# Fitting a nanobody to a glycine cleavage system H protein

An oily side chain gains from being buried, while a charged one pays for leaving water unless it finds a partner. This site on a probable glycine cleavage system H protein posed both problems at once, with hydrophobic helix and strand residues lying among acids and lysines.

Target sequence: MKVKDYDVPEDLLYTKDHEWVRLEAEEAVVGITHYAAEMLHDVVFVTLPSLGAKVEAGKAVANVESVKSVSDVFSPLSGVVTSVNQELTQHPELINQDPYGRGWFFRAKLTSLEAERGGLMDPSSYAKLLEELVAQEG

Starting nanobody: QVQLQESGGGLVQPGGSLRLSCAASGSSFGLYKMGWYRQAPGKQRELVAAITPSGSTDYADSVKGRFTISRDNAKNTVYLQMNSLKPEDTAVYYCTAVRLFSGEEYWGQGTQVTVSS

A model of the two together, with the target as the first chain:
């Protein structure tokens, strides 16, 4: 689905902070949305979590620097990092070019999915949030 | 455009408590990262606490365990509960609103907190 020019894939979950989650059994892949990437403009640097790091829902786990701003990225779910996207070290622009594919940030094995899943937004709820944001921007 | 108004500052003895409030108007409050900064005389303005639309919080090390940020989206208000106040907490406290990722920010006029016997 799409809100204005912003893609909202129908197979993902979202946060109000513009993170996306792809659930894969007891693991999740995490990144930032197309809308977030557009608001950042050109991404020039990313700090990713370390392999094996514990991440907690609602805590900062990554940092994104662009020509426009610097932003923390918060983990949508609690878990332990099993993989990070090393391509972003030399190609942070993949976040702009392919935010839902090659622009992924990290993968984690989830530790509290049943307790935390209800706090995530489905695609239609996130699209409704984006409609409100776009209306404010004119 | 967001307009911010702080209240709740004042004079308090060491060890006391204050609750700061910041009312937001002009747009959807729930879509902004809300925060509190403070500036003591002769010092740089520093982050005290922040809370995202999803409720994720961040605190300066100097206030962890003593201060709590919270938000009430129905009232378009953010709060800073300040406990165990120390003289070094004396500063002007500013409410902020920041649009995520774009970095556009708005500031209140500030409210004075003075911790003194």
């Amino acid at each position: 689905m799409k809100v204005k020019d912003y893609d909202v894939p129908e197979d993902l979950l979202y946060t109000k902070d513009h993170e996306w989650v792809r659930l894969e059994a007891e693991e999740a892949v995490v990144g930032i949305t197309h809308y977030a990437a557009e608001m950042l403009h050109d991404v020039v640097f990313v700090t990713l979590p370390s392999l094996g790091a514990k991440v907690e829902a609602g805590k900062a786990v990554a940092n994104v620097e662009s020509v426009k701003s610097v932003s923390d990225v918060f983990s949508p779910l609690s878990g332990v990092v099993t993989s990070v996207n090393q391509e972003l070290t030399q190609h942070p622009e993949l976040i702009n070019q392919d935010p839902y594919g090659r622009g992924w940030f990290f993968r984690a094995k989830l530790t509290s999915l049943e307790a935390e899943r209800g706090g995530l937004m489905d695609p239609s709820s996130y699209a409704k949030l984006l409609e409100e944001l776009v209306a404010q921007e004119g | 455009q967001v307009q911010l108004q702080e209240s709740g500052g004042g004079l308090v003895q060491p060890g006391g408590s204050l609750r700061l409030s910041c009312a937001a108007s002009g747009s959807s409050f729930g879509l902004y990262k809300m925060g509190w900064y403070r500036q003591a005389p002769g010092k740089q303005r520093e982050l005290v606490a922040a809370i995202t639309p999803s409720g994720s919080t961040d605190y300066a090390d100097s206030v962890k365990g003593r201060f709590t940020i919270s938000r009430d989206n129905a009232k378009n208000t953010v709060y800073l509960q300040m406990n165990s106040l120390k003289p070094e907490d004396t500063a002007v406290y500013y409410c902020t609103a920041v649009r995520l990722f774009s970095g556009e920010e708005y500031w209140g006029q500030g409210t004075q907190v003075t911790v003194s016997s």

Numbering runs sequentially along each chain rather than following an antibody scheme. All structures and outcomes were computed, so any statement about binding is a prediction from a modelled interface.

Each step applied substitutions to the nanobody's binding loops (CDR1, CDR2 and CDR3) and was compared with the baseline, the best design up to that point.

## Step 1: R99K

R99K in CDR3 ranked higher and became the baseline. Arginine and lysine both formed a salt bridge with the target's helical E137. Lysine kept the positive charge in a smaller group, but the unchanged contact did not explain the gain.

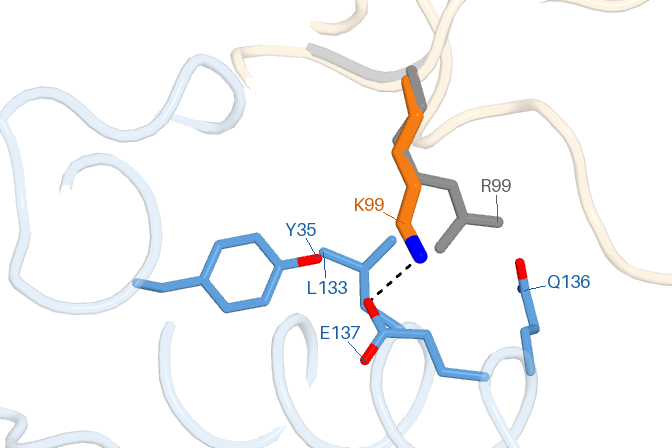
R99K near target Y35, L133, Q136 and E137, with the old side chain gray, the new one orange and target residues blue. Only one of the repeated predictions is pictured each time, with dashes for its possible hydrogen bonds; the text goes by what most predictions agree on, which may be fewer bonds.

## Step 2: Y32E and S56G

Y32E in CDR1 with S56G in CDR2 ranked far lower, yielding no reliable pose. The binder's Y32 had hydrogen-bonded to target Q136, while its S56 had bonded to the backbone of target G58 and rested against G58 and F74. Losing either hydroxyl, or adding an acid near an acidic helix, could have been responsible.

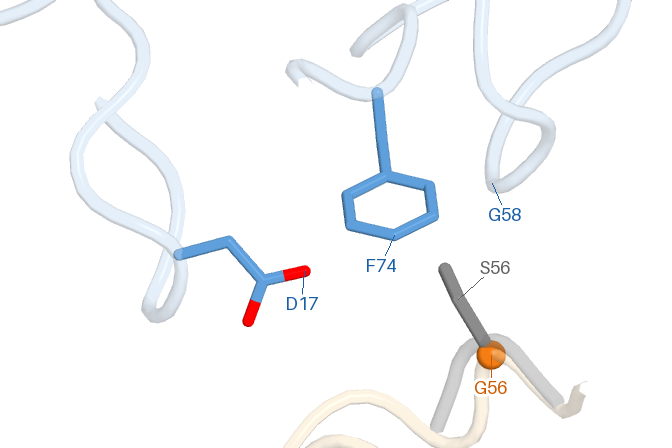
S56G, overlaid on the earlier pose, near target D17, G58 and F74.

## Step 3: S56T and S102T

With S56T and the CDR3 substitution S102T, the modelled interface deteriorated. T56 preserved serine's contacts with target G58 and F74. T102 stayed against target M39 and added a backbone hydrogen bond to target K68. Threonine's branching may have strained a loop, but the contacts revealed no cause.

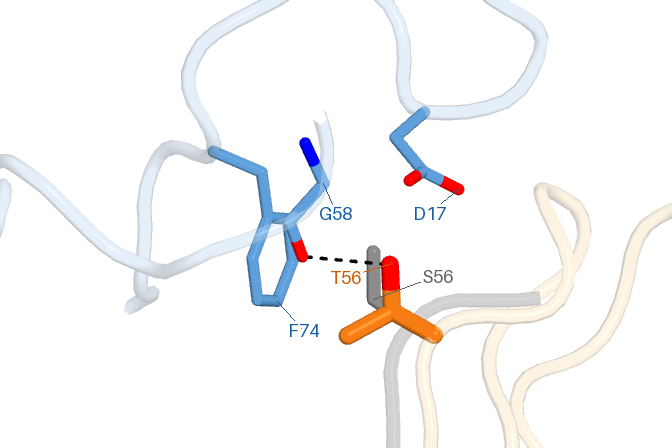
S56T beside target D17, G58 and F74.

## Step 4: S27K and P53A

The calculation strongly disfavored S27K in CDR1 with P53A in CDR2. Binder position 27 had only grazed target Q136, and lysine grazed E137 too. A53 retained proline's contact with target K16 and added a backbone hydrogen bond to D17.

The pose shifted, however. Binder S28 gained hydrogen bonds to Q136 and E137, and T57 gained one to K59, but L31 left E132, S56 left F74 and S54 lost its backbone bond to D17. Proline's rigidity may have been holding CDR2 in place, though lysine could also have caused the shift.

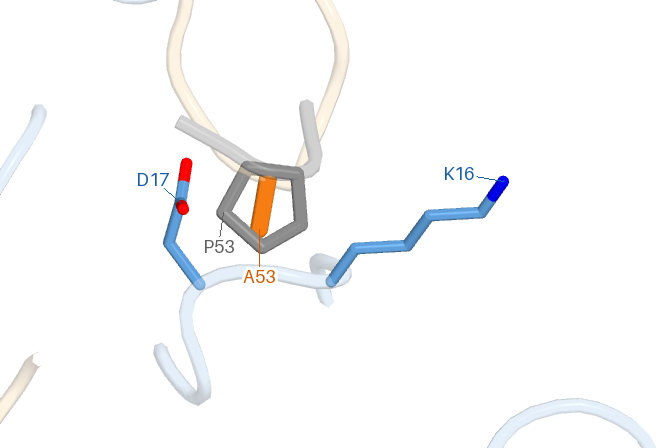
P53A next to target K16 and D17.

## Step 5: P53K and F101W

P53K combined with F101W in CDR3 ranked far lower, and no dependable complex emerged. The binder's F101 had nestled among target H18, I32, A36, L40 and S71, its backbone hydrogen-bonded to S69. Tryptophan may have been too large there, or binder K53 may have been repelled by target K16.

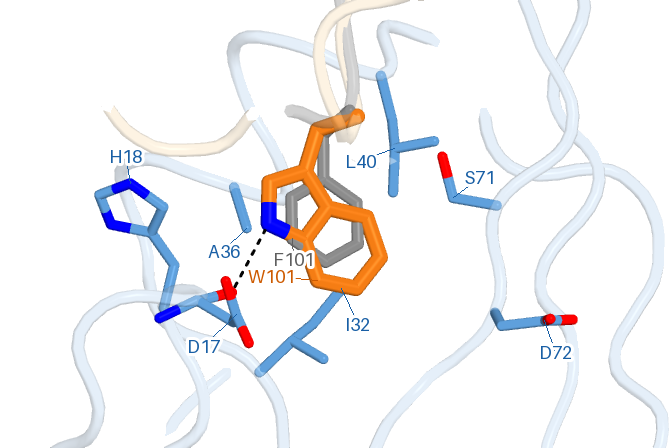
F101W among target H18, I32, A36, L40 and S71.

## Step 6: L31H and L100N

L31H in CDR1 and L100N in CDR3 were heavily disfavored, leaving the pose uncertain. Binder L31 had lain against L129, E132 and L133 on the target, and L100 against D17 and H18. Both became more polar, perhaps making burial costlier, but their effects could not be separated.

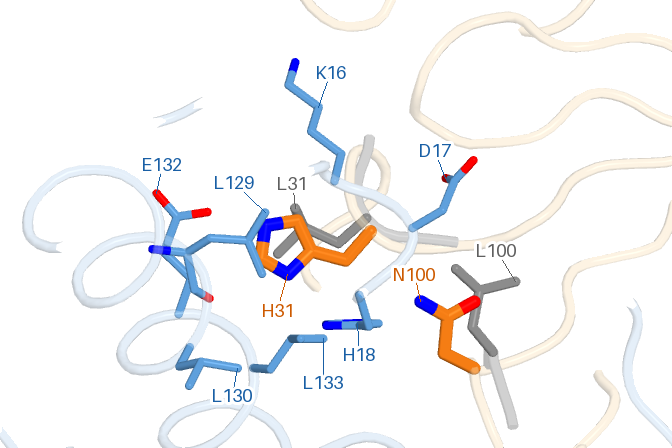
L31H and L100N, overlaid on the earlier pose, near target D17, H18, L129, E132 and L133.

## Step 7: S56K

S56K on its own ranked lower. Lysine still touched target G58 but lost serine's hydrogen bond to that backbone and its contact with F74. This suggested that a short hydroxyl side chain suited the spot better than a long, charged one.

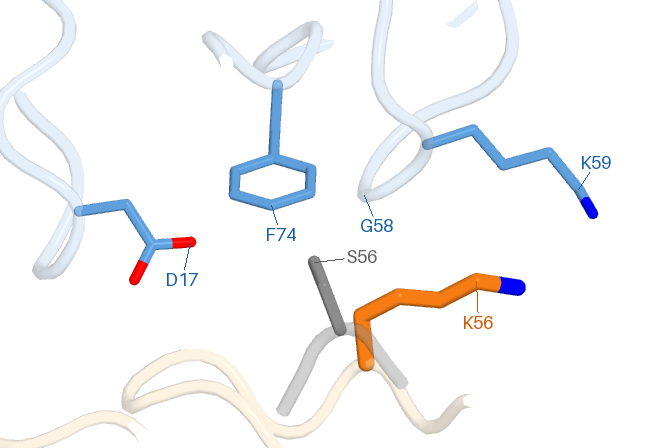
S56K near target D17, G58, K59 and F74.

## Step 8: L100P and S102T

The modelled interface deteriorated under L100P and S102T. Where leucine had covered target D17 and H18, proline merely brushed H18, and T102 kept the contact with target M39. The lost packing was a plausible cause, although S102T had now appeared in another lower-ranked pair.

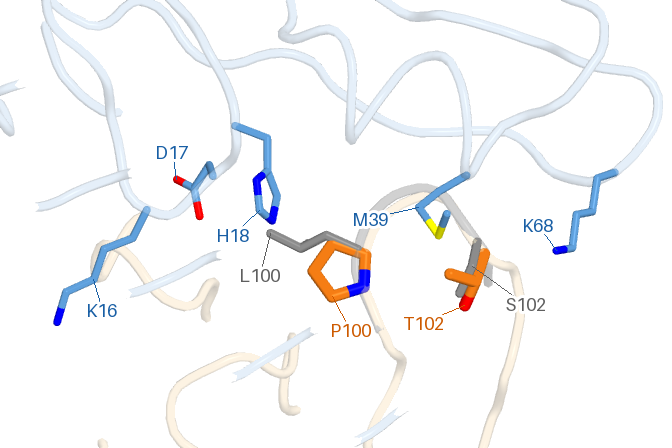
L100P and S102T near target D17, H18, M39 and K68.

## Step 9: Y32L and L100G

Pairing Y32L with L100G ranked far lower, with no trustworthy pose. Leucine could not supply tyrosine's hydrogen bond to target Q136, and glycine had no side chain to lay against target D17 and H18. Either loss might have mattered.

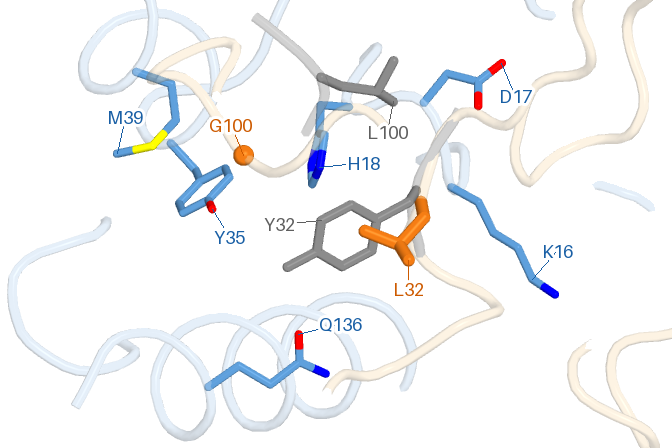
Y32L and L100G, overlaid on the earlier pose, near target D17, H18, Y35 and Q136.

## Step 10: P53E and S102G

P53E with S102G was strongly disfavored, and the nanobody could not be placed with confidence. Binder P53 had leaned on target K16, and S102 on M39. Glutamate might have paired with K16, but it also brought negative charge near target D17. Removing proline and introducing glycine may have loosened both loops as well.

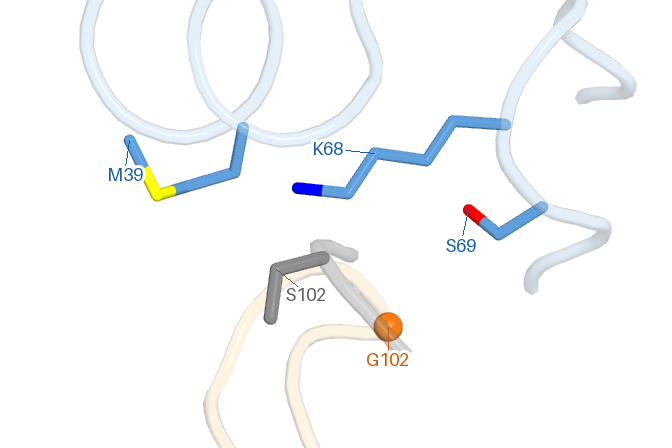
S102G, overlaid on the earlier pose, near target M39, K68 and S69.

## Step 11: S54N and F101Y

S54N in CDR2 and F101Y improved the modelled interface, and both joined R99K in the baseline. Asparagine gave up serine's side-chain hydrogen bond to target D17 but kept the backbone one. It also bonded to the backbone of target K16 and settled against both residues.

Binder Y101 reproduced phenylalanine's contacts. The longer amide's closer fit to the target loop offered the more visible explanation, but neither substitution was tested alone.

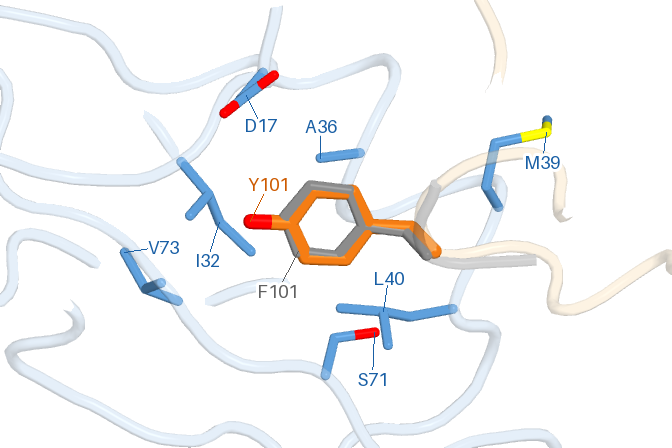
F101Y among target D17, I32, A36, M39, L40, S71 and V73.

## Step 12: L31H and P53N

L31H together with P53N ranked far lower. Histidine kept leucine's contacts with target L129 and L133 but lost E132. N53 only skimmed target K16, D17 and F74.

Nearby, binder T52 lost its hydrogen bond and packing with D17, while N54 traded its bond to the K16 backbone for other bonds to K16 and D17. Binder Y101 gained a backbone bond to S71. The CDR2 rearrangement fitted a structural role for proline, without clearing histidine.

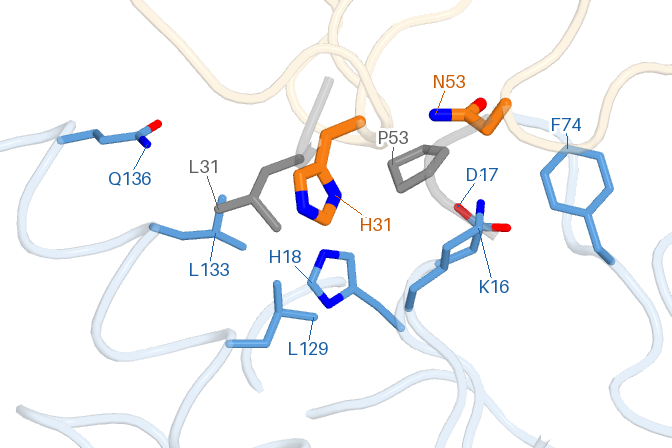
L31H and P53N near target K16, D17, F74, L129 and L133.

## Step 13: S27I and L31G

The calculation favored S27I with L31G, and both were carried into the baseline. Isoleucine, like serine, scarcely reached target Q136. Glycine surrendered leucine's packing on the target helix, retaining only a faint contact with L133.

The gains appeared elsewhere: binder S28 settled against Q136, and binder E104 formed a salt bridge with target K68. Removing leucine may have let the nanobody seat differently, though isoleucine's share was unknown.

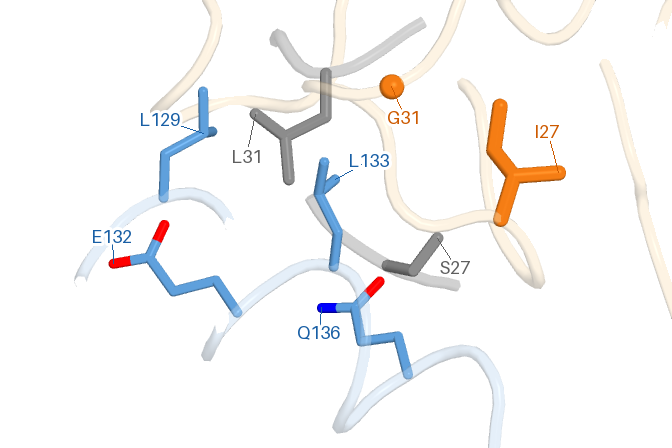
S27I and L31G near target L129, E132, L133 and Q136.

## Step 14: Y101S

Y101S alone made the modelled interface deteriorate sharply, leaving no credible pose. Serine kept a hydroxyl but lacked the ring that had lain among target H18, I32, A36, L40 and S71. That pointed to aromatic bulk as an anchor in this largely hydrophobic pocket.

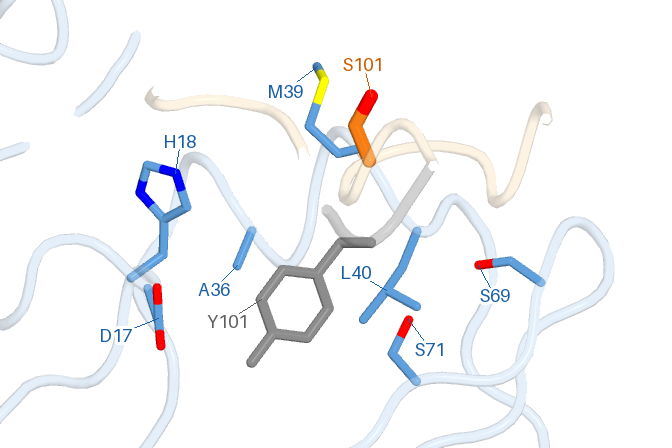
Y101S, overlaid on the earlier pose, near target H18, A36, L40, S69 and S71.

## Step 15: S102F

S102F ranked far lower, and its placement was unresolved. The baseline's S102 had fitted against target M39 and K68. Although phenylalanine often packs well with methionine, there was probably too little room here.

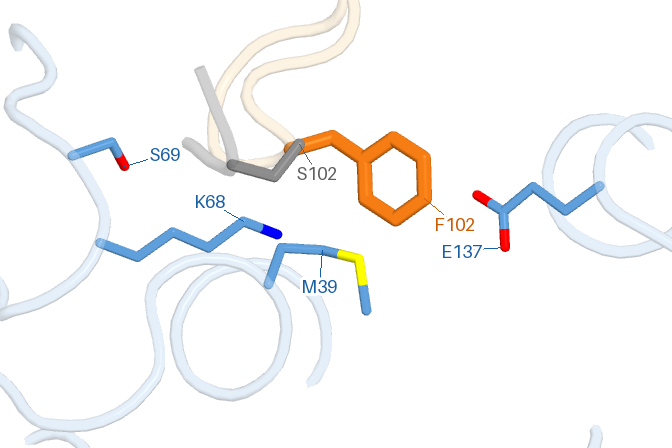
S102F near target M39, K68, S69 and E137.

## Step 16: T52H and S102F

T52H in CDR2 with S102F was also strongly disfavored, again without a reliable pose. Binder T52 had hydrogen-bonded to target D17 and touched D17 and F74. Histidine might have disrupted that fit, but S102F had produced this outcome alone, so little could be learned about position 52.

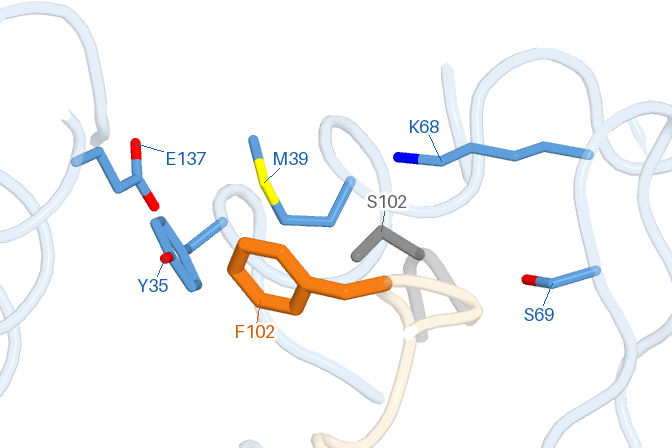
S102F near target Y35, M39, K68, S69 and E137.

## What the predictions favored at this site

The best design came from step 13 and carried S27I, L31G, S54N, R99K and F101Y. It ranked far higher than the start, with a confidently predicted interface.

Final nanobody: QVQLQESGGGLVQPGGSLRLSCAASGISFGGYKMGWYRQAPGKQRELVAAITPNGSTDYADSVKGRFTISRDNAKNTVYLQMNSLKPEDTAVYYCTAVKLYSGEEYWGQGTQVTVSS

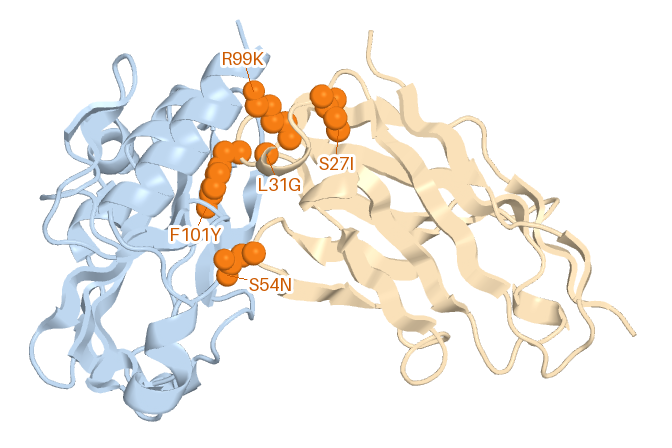
The final complex, with the target pale blue, the binder pale orange and side chains that differ from the start shown as orange spheres.

In CDR3, the predictions favored tyrosine or phenylalanine at 101, facing the target's I32, A36 and L40. Beside it sat leucine at 100, against target D17 and H18, and a small serine at 102, against M39 and K68. Binder K99 and E104 supplied opposite charges for target E137 and K68.

In CDR2, they favored compact polar side chains: T52 and N54 at the target's K16–D17 loop, and S56 at the G58 backbone. Every variant lacking P53 ranked far lower, though each carried another substitution. In CDR1, binder S28 hydrogen-bonded to target Q136, and leucine at 31 was dispensable, at least when glycine replaced it alongside I27.

The clearest things to avoid, by these predictions, were shrinking the ring at 101 to serine, placing a bulky ring at 102 and putting lysine at 56. Paired substitutions gave weaker grounds for caution about replacing Y32, P53 or L100.